Designing a helical minibinder for an Actinomycetes GAF domain-containing protein

This site asks a small helical binder to cover a patch of leucines and a phenylalanine on neighboring helices while accommodating the acidic and polar groups around it. The target is a GAF domain-containing protein from Actinomycetes, and the binder has 66 residues. All structures here, and every gain, loss or tie, come from computation rather than measurement.

Target sequence: KTNLARFTGTMQGQRDIRSVAELITDGLTPLVGAQYGAFYLAEEGPQGTVLARISAYGGQGGTAAETAAEEGGRDGGRDGGGPARVRLGESLVGQAARSRRTVTVDDLPPDYATIGSGAGATHARSVLILPIALEEWLLGVMEFASVHPFSAVHRDLLEQFAEACGVNIGTLLANARTD

Starting binder: MLEAIEVLKRYANRLKEKNEEEYKKQMKMIEEFEEEIKKHPEKESEHEIKFFKLLQELLEEIVKNA

This is the structural model for those sequences.
């Protein structure tokens, strides 16, 4: 299987969606005081919707998956079939996606950061996860993890951004299908 | 905050080859905001709100020109 088949759009459409995801993670993660930010794109698969992590900031080299790869868990290079994936209802990210509501946890167990974010030596204490939807369409999920709790102001701004972002991402996905 | 502004500039550069006029408008707004932050570093809350607005606008323009 190839990397390009998983996104099902044109090559330009796939680059455009990734560019938007990167702008979100790179721009918003430091602004809200997070050390890790990720964007997951909703993909339809044979067993339902799957959330594919197509961008991450600050934690890619420090997440459990990246740490394992750097510490010699790889079998001679990239052996993965693509970005990390989460099913609906799986983990906090999948729960936010299924419920279509923001998930906030302020006292994370240490193994959450080891599995889904952060360097092995540093543990996130708080996570803020926001679904991105357009009406009934789940389009994606944003996840931010920090060593400090997120402020109500940052949460409110992120929620407003997620709502506006749904329209923009929906437009990109519609454009990619017709191209 | 200044590190985040460099992210905005990097992504604004993606407009340059597709819509140079919009690129110039976005860069001007980002640079003016950068100067405002340097002049008034104490206004953190206002700067965060404006950053969200500029990011939103940049995202919209990137989508329009995709």
């Amino acid at each position: 299987k190839t990397n390009l088949a998983r996104f099902t759009g044109t090559m330009q459409g796939q680059r455009d969606i990734r560019s938007v995801a990167e702008l979100i993670t790179d721009g918003l993660t430091p602004l809200v005081g997070a050390q890790y930010g990720a964007f997951y794109l909703a993909e339809e698969g044979p067993q339902g919707t799957v959330l594919a992590r197509i961008s991450a900031y600050g934690g890619q080299g420090g997440t459990a998956a990246e740490t394992a790869a750097e510490e010699g868990g790889r079998d001679g290079g990239r052996d993965g079939g693509g970005p990390a994936r989460v099913r609906l209802g799986e983990s906090l990210v999948g729960q936010a996606a299924r419920s279509r509501r923001t998930v906030t946890v302020d006292d994370l167990p240490p193994d959450y950061a080891t599995i889904g974010s952060g360097a092995g030596a540093t543990h996130a204490r708080s996570v803020l996860i926001l679904p991105i939807a357009l009406e009934e369409w789940l389009l994606g999920v944003m996840e931010f993890a920090s060593v400090h709790p997120f402020s109500a102001v940052h949460r409110d701004l992120l929620e407003q951004f997620a709502e506006a972002c749904g329209v923009n991402i929906g437009t990109l996905l519609a454009n990619a299908r017709t191209d | 905050m200044l590190e985040a502004i460099e992210v905005l500039k990097r992504y604004a550069n993606r407009l340059k080859e597709k819509n140079e006029e919009e690129y110039k408008k976005q860069m001007k707004m980002i640079e003016e905001f950068e100067e405002e932050i340097k002049k008034h570093p104490e206004k953190e809350s206002e700067h965060e709100i404006k950053f969200f607005k500029l990011l939103q606008e940049l995202l919209e323009e990137i989508v329009k020109n995709a």

The binder meets the target through its first and third helices. Each mutant is compared with the parent, the best design up to that point. Mutations always refer to the binder.

The first mutant is Val7→Arg/Lys18→Gly. Val7, in the first helix, rests against the target's Asp26, while Lys18 only grazes its Gln12. Predicted binding is weaker. Arg7 hydrogen-bonds to the Asp26 backbone, Gly18 has no lasting contact, and the binder's Tyr11 leaves the target's Glu22. Either mutation could be responsible, and neither is kept.

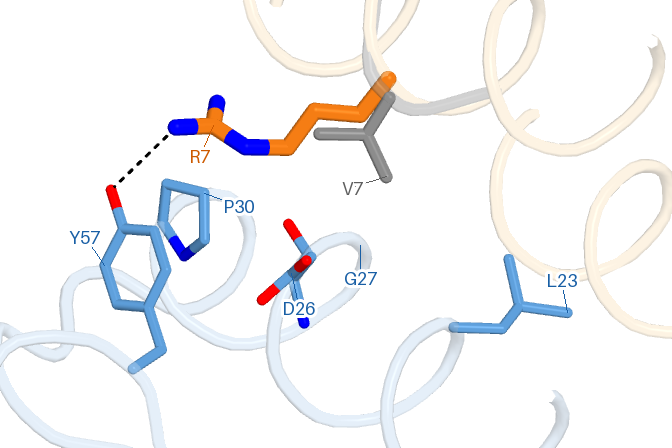
Val7→Arg beside target Asp26 and Gly27, with the old side chain gray, the new one orange and target residues blue. Throughout, dashed lines are the polar contacts of just the one model drawn; a bond that most other predictions lack is treated as absent in the text.

Ser45→Thr/Glu60→Ala changes the third helix, where Ser45 has no regular partner and Glu60 brushes the target's Asn168. This mutant ranks higher and becomes the parent. Thr45 just reaches the target's Val153, and Ala60 still brushes Asn168. Such faint contacts do not explain the gain, and the credit cannot be divided.

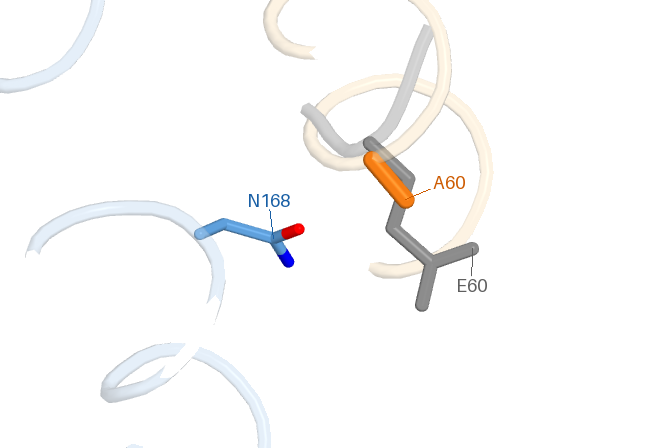
Glu60→Ala near target Asn168.

Phe52→Asp replaces a third-helix ring that lies against the target's Leu157 and Phe161. The mutant is far less likely to bind, by the model, which finds no reliable placement for it. A small, charged carboxylate probably cannot stand in for a ring among these nonpolar side chains.

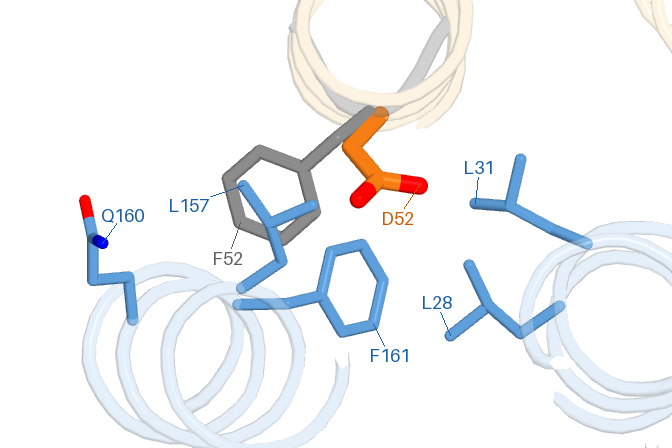
Phe52→Asp laid onto the parent's pose, among target Leu28, Leu31, Leu157 and Phe161.

Tyr11→Val/Leu59→Asp alters both contact helices. Tyr11 lies against the target's Glu22 and Leu23, and Leu59 against its Val20 and Asn168. The pair is predicted to weaken binding greatly, leaving the binder's position uncertain. Losing the ring and putting a charge beside Val20 are both plausible causes.

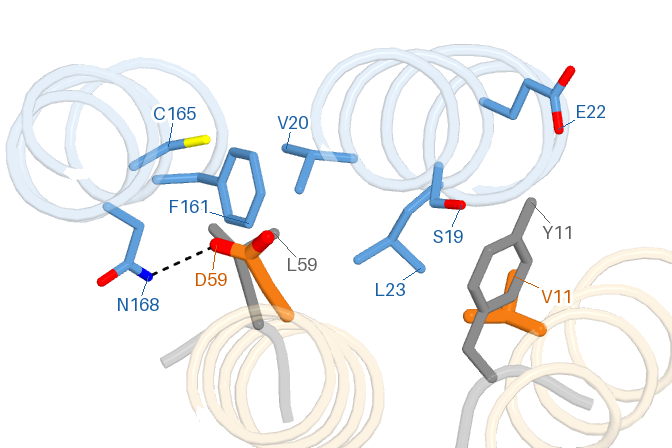
Tyr11→Val/Leu59→Asp with target Val20, Glu22, Leu23 and Asn168.

Gln56→His changes a third-helix residue that touches the target's Ala164. The mutant is predicted to bind much more tightly and is the new parent. His56 contacts both Phe161 and Ala164 and hydrogen-bonds to the target's Asn168, while the binder's Leu55 gains contact with target Gly27. Imidazole seems to suit this boundary, offering a flat face to nonpolar neighbors and a nitrogen to the amide.

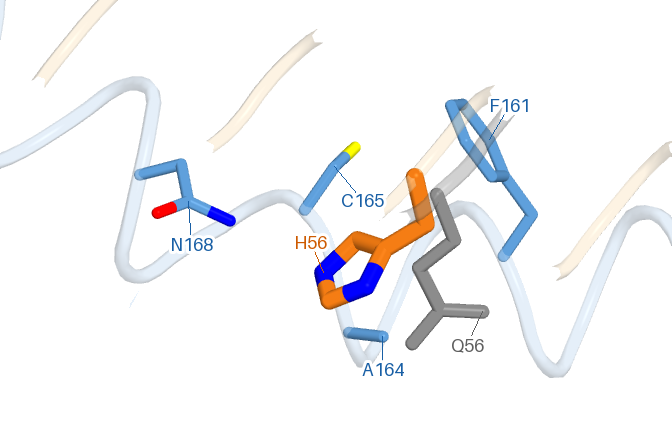
Gln56→His with target Phe161, Ala164 and Asn168.

In Phe52→Asn/His56→Met, that histidine changes along with Phe52, which now sits among the target's Leu28, Leu31, Leu157, Leu158 and Phe161. The mutant ranks far lower, and no dependable complex emerges. Asparagine is probably too small and polar for the patch, and methionine cannot reproduce the histidine's hydrogen bond, though the two effects are not separated.

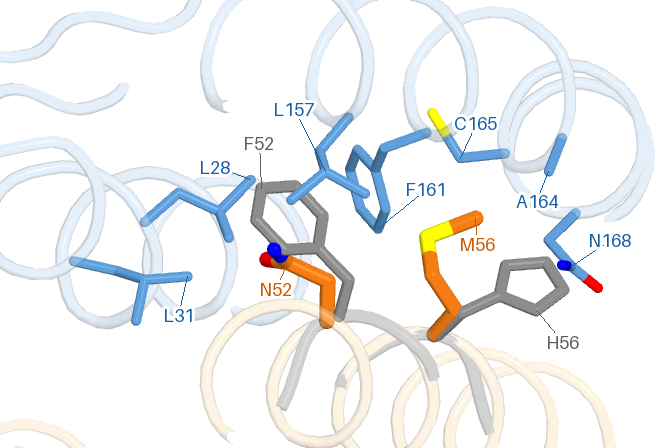
Phe52→Asn/His56→Met laid onto the parent's pose, with target Leu28, Leu31, Phe161 and Asn168.

Phe52→Tyr adds only a hydroxyl to the ring in that leucine cluster. Predicted binding is much weaker. Tyr52 keeps the target's Leu157 and Phe161, reaches Gln160 and hydrogen-bonds to the Phe161 backbone, but loses Leu28, Leu31 and Leu158. The binder's Met1, Val7 and Glu48 also lose contacts. As with aspartate and asparagine, a polar group appears unwelcome here, and in this case it seems to draw the ring out of its pocket.

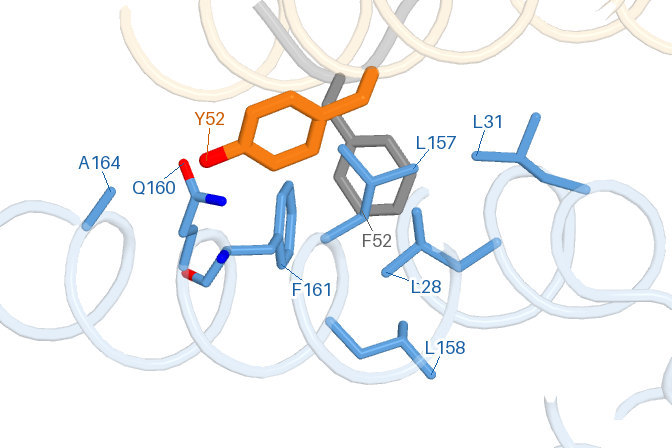
Phe52→Tyr with target Leu28, Leu31, Leu157, Gln160 and Phe161.

Phe51→Trp/Leu59→Tyr enlarges two third-helix residues. Phe51 covers the target's Gly27 and Leu31, and Leu59 fits against its Val20, Ile24 and Asn168. The model makes this mutant far less likely to bind and cannot settle on a placement. One or both larger rings may crowd the interface.

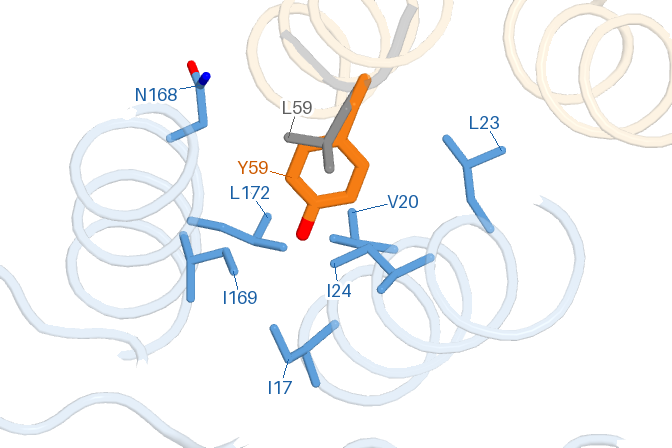
Leu59→Tyr laid onto the parent's pose, near target Val20, Ile24 and Asn168.

Val7→Ser changes the valine lying over the target's Asp26 and Gly27. The mutant is predicted to bind much more weakly. Ser7 hydrogen-bonds to the Asp26 backbone but gives up Gly27. The binder's Glu3 gains a hydrogen bond to target Tyr57, while its Leu55, His56 and Leu59 lose or exchange partners. Arginine made the same backbone bond in another losing mutant, suggesting that snug nonpolar contact matters more here.

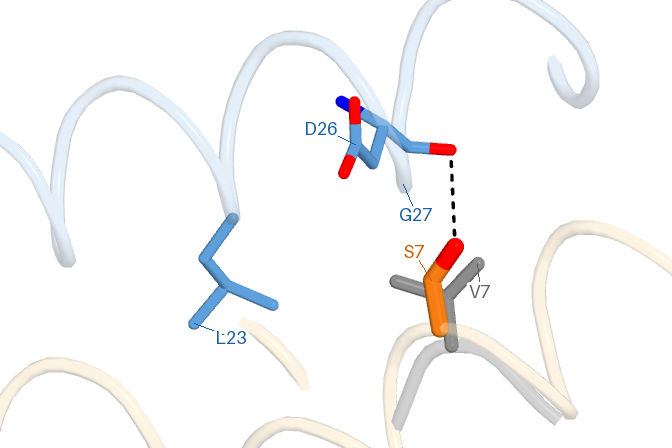
Val7→Ser with target Leu23, Asp26 and Gly27.

Arg10→Glu reverses the charge of a first-helix residue that forms a salt bridge with the target's Asp26. Predicted binding is essentially unchanged, and the parent stays. Glu10 has no lasting contact, while the binder's His56 gains the target's Cys165 and a hydrogen bond to its Ala164 backbone. The salt bridge may be worth little because water competes for both charges, or those gains may offset its loss.

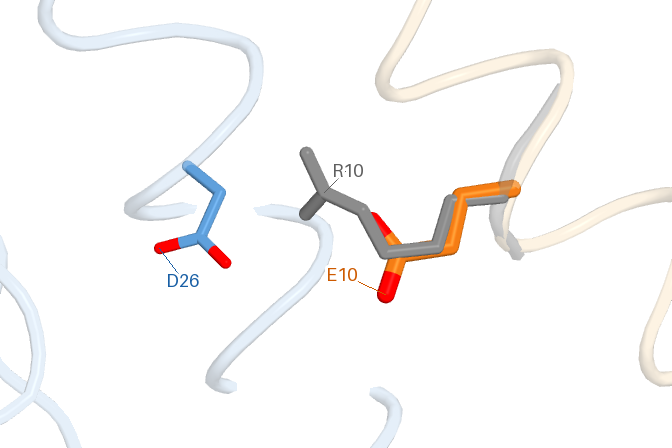
Arg10→Glu near target Asp26.

Ala4→Ser modifies a first-helix residue that only skims the target's Gly27. It is predicted to strengthen binding and is carried forward. Ser4 hydrogen-bonds to the Gly27 backbone. The binder's Glu3 gains target Pro30 and Tyr57, its Tyr11 switches its hydrogen bond from target Asp26 to Glu22, and its Leu55 leaves Gly27. A small hydroxyl probably helps by reaching backbone that glycine leaves accessible, at little cost in packing.

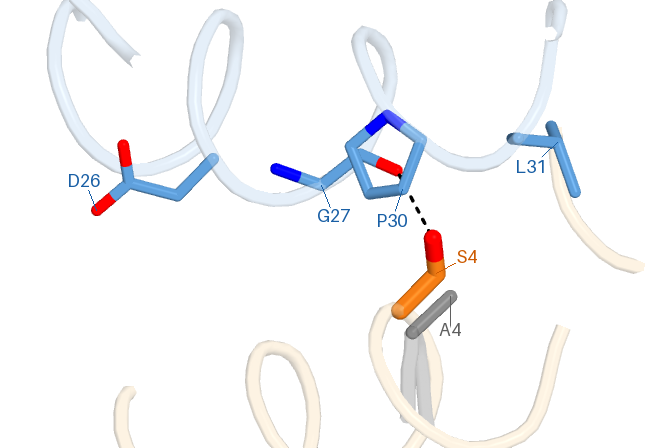
Ala4→Ser with target Gly27, Pro30 and Leu31.

Lys38→Leu/Glu48→Ala pairs a second-helix lysine, which has no regular target contact, with a third-helix glutamate that lies against the target's His154 and hydrogen-bonds to it. The mutant ranks far lower, with no trustworthy binding arrangement. The loss of the His154 partner is the likelier cause, although this pair alone cannot show it.

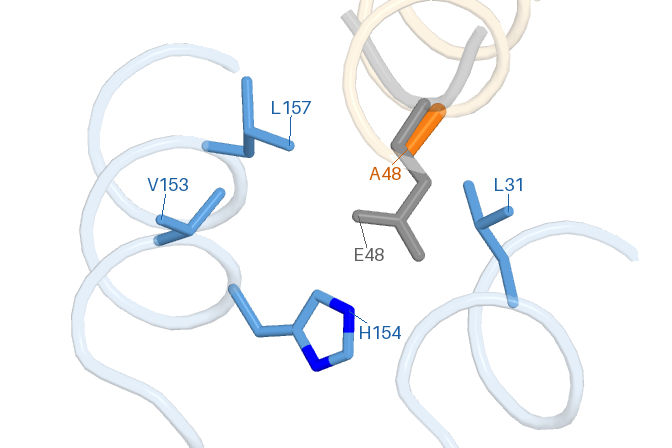
Glu48→Ala with target Leu31, His154 and Leu157.

Tyr11→Phe removes the hydroxyl from a residue that touches the target's Ser19, Glu22 and Leu23 and hydrogen-bonds to Glu22. It ranks level with the parent and is not adopted. Phe11 keeps the same neighbors without the hydrogen bond, and the binder's Leu55 and His56 pick up target Gly27 and Cys165, respectively. The ring apparently supplies most of what this position contributes.

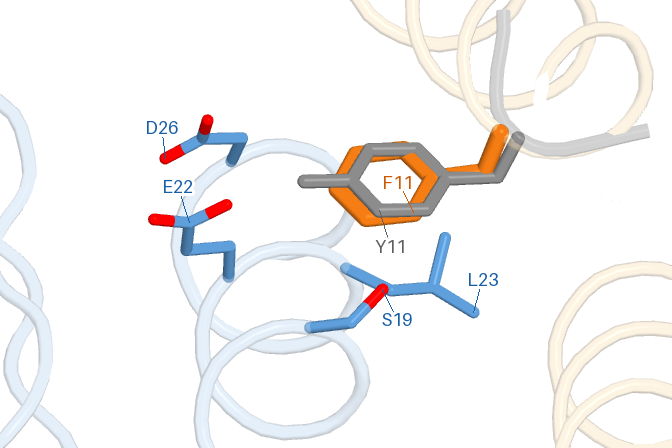
Tyr11→Phe with target Ser19, Glu22 and Leu23.

Arg14→Gly/Glu48→Ala removes two hydrogen-bonding side chains, Arg14 being paired with the target's Ser19 and Glu48 with its His154. Binding is predicted to be much weaker. Gly14 has no lasting contact, and Ala48 only grazes target His154 and Leu157. Glycine may also loosen the first helix, but its share of the loss is unknown.

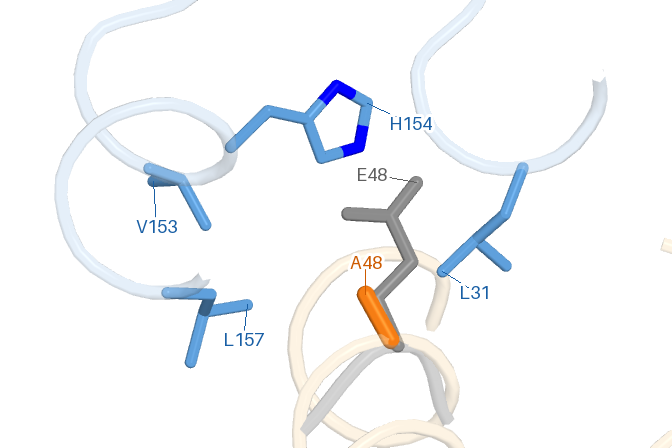
Glu48→Ala near target Val153, His154 and Leu157.

Ile37→Val shortens a second-helix residue with no regular target contact. The ranking hardly moves, so the parent remains. Val37 likewise stays clear of the target, which probably explains the tolerance, although the binder's His56 loses contact with target Phe161.

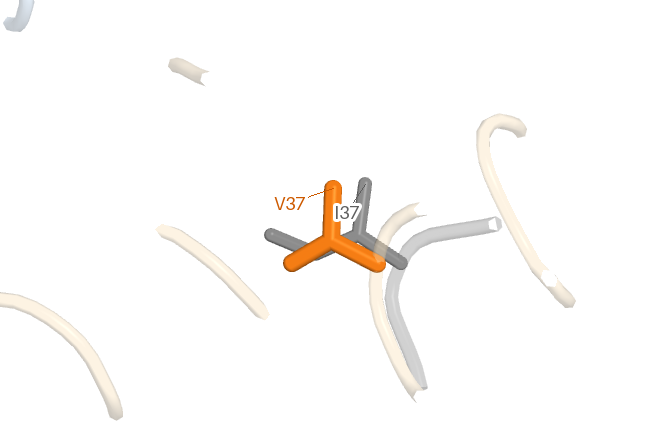
Ile37→Val, with no target residue close enough to draw.

Glu48→Ala now comes alone, removing the side chain that touches and hydrogen-bonds to the target's His154. By the model, this mutant is far less likely to bind, and its placement is unresolved. This mutation is therefore enough to account for the losses in both pairs that contained it. Glutamate probably anchors this end of the helix with a reach and polarity that alanine lacks.

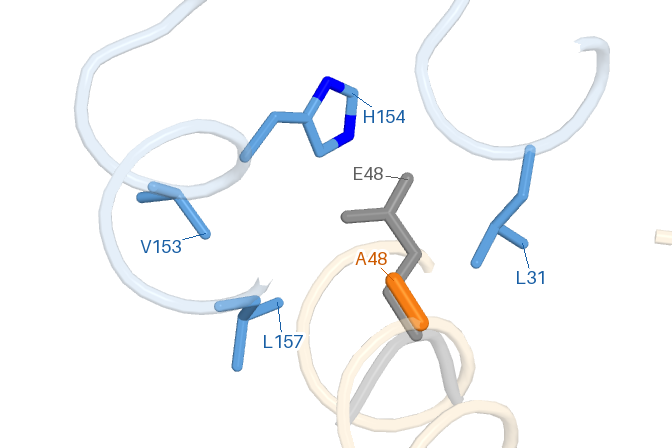
Glu48→Ala laid onto the parent's pose, with target Leu31, His154 and Leu157.

Tyr23→Trp enlarges a second-helix ring that has no steady partner on the target. Predicted binding stays about the same, and the mutation is not kept. Trp23 also remains outside the interface, where the extra bulk seems tolerated.

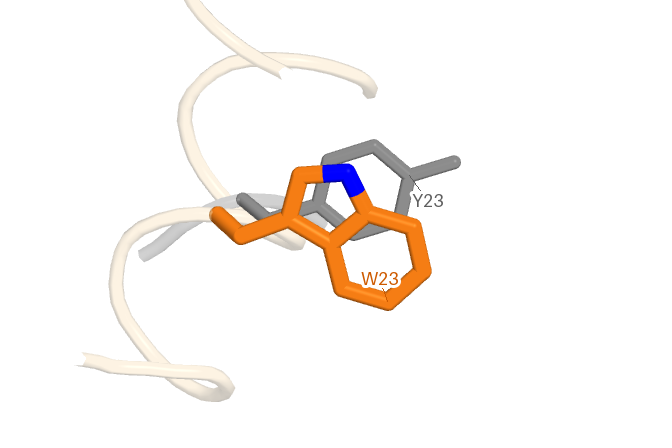
Tyr23→Trp, with no target residue within drawing range.

Lys38→Leu on its own replaces the second-helix lysine that makes no regular target contact. The mutant ranks about even with the parent, which is retained. Leu38 makes no lasting contact either, supporting Glu48→Ala as the cause of the loss when the two were combined.

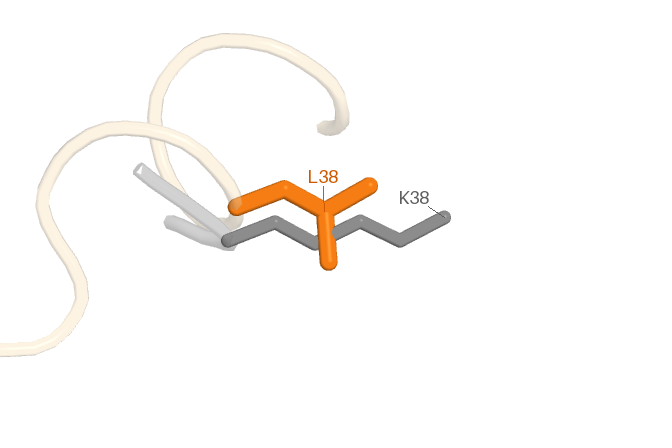
Lys38→Leu, with no target residue near enough to show.

The best design carries Ala4→Ser/Ser45→Thr/Gln56→His/Glu60→Ala. It ranks far higher than the starting binder, and its interface is modelled with confidence.

Final binder: MLESIEVLKRYANRLKEKNEEEYKKQMKMIEEFEEEIKKHPEKETEHEIKFFKLLHELLAEIVKNA

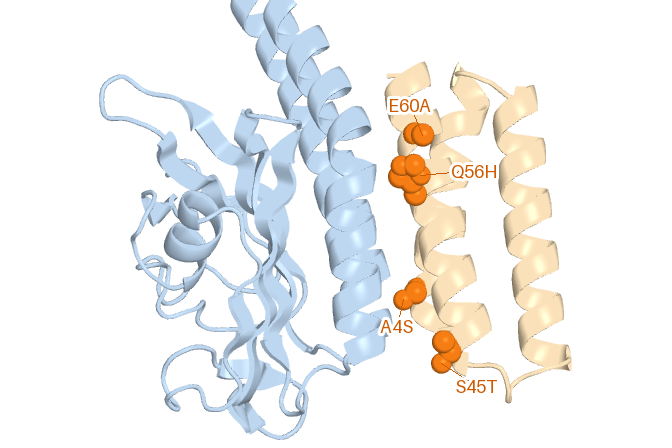
The final complex, with the target pale blue, the binder pale orange and side chains that differ from the start as orange spheres.

For this target, the predictions favor a nonpolar center on the binder's third helix, with Phe52 set among target Leu28, Leu31, Leu157, Leu158 and Phe161. Binder Phe51, Leu55, Leu59 and Val63 extend that surface, though none is tested alone. On either side they favor well-placed polar groups, Glu48 for the target's His154 and His56 for its Asn168 and Phe161. On the first helix they favor a small hydroxyl at position 4 and valine at 7, both by target Gly27, and accept either tyrosine or phenylalanine at 11. The binder's Arg10 salt bridge appears dispensable, and the second-helix mutations tested alone make little difference.

The predictions argue against polar groups at binder position 52, even a single hydroxyl, and against alanine at 48 or serine at 7. Aspartate at 59 and larger rings at 51 and 59 are also suspect, though seen only in pairs. A new hydrogen bond is not favored when it comes at the cost of close nonpolar packing.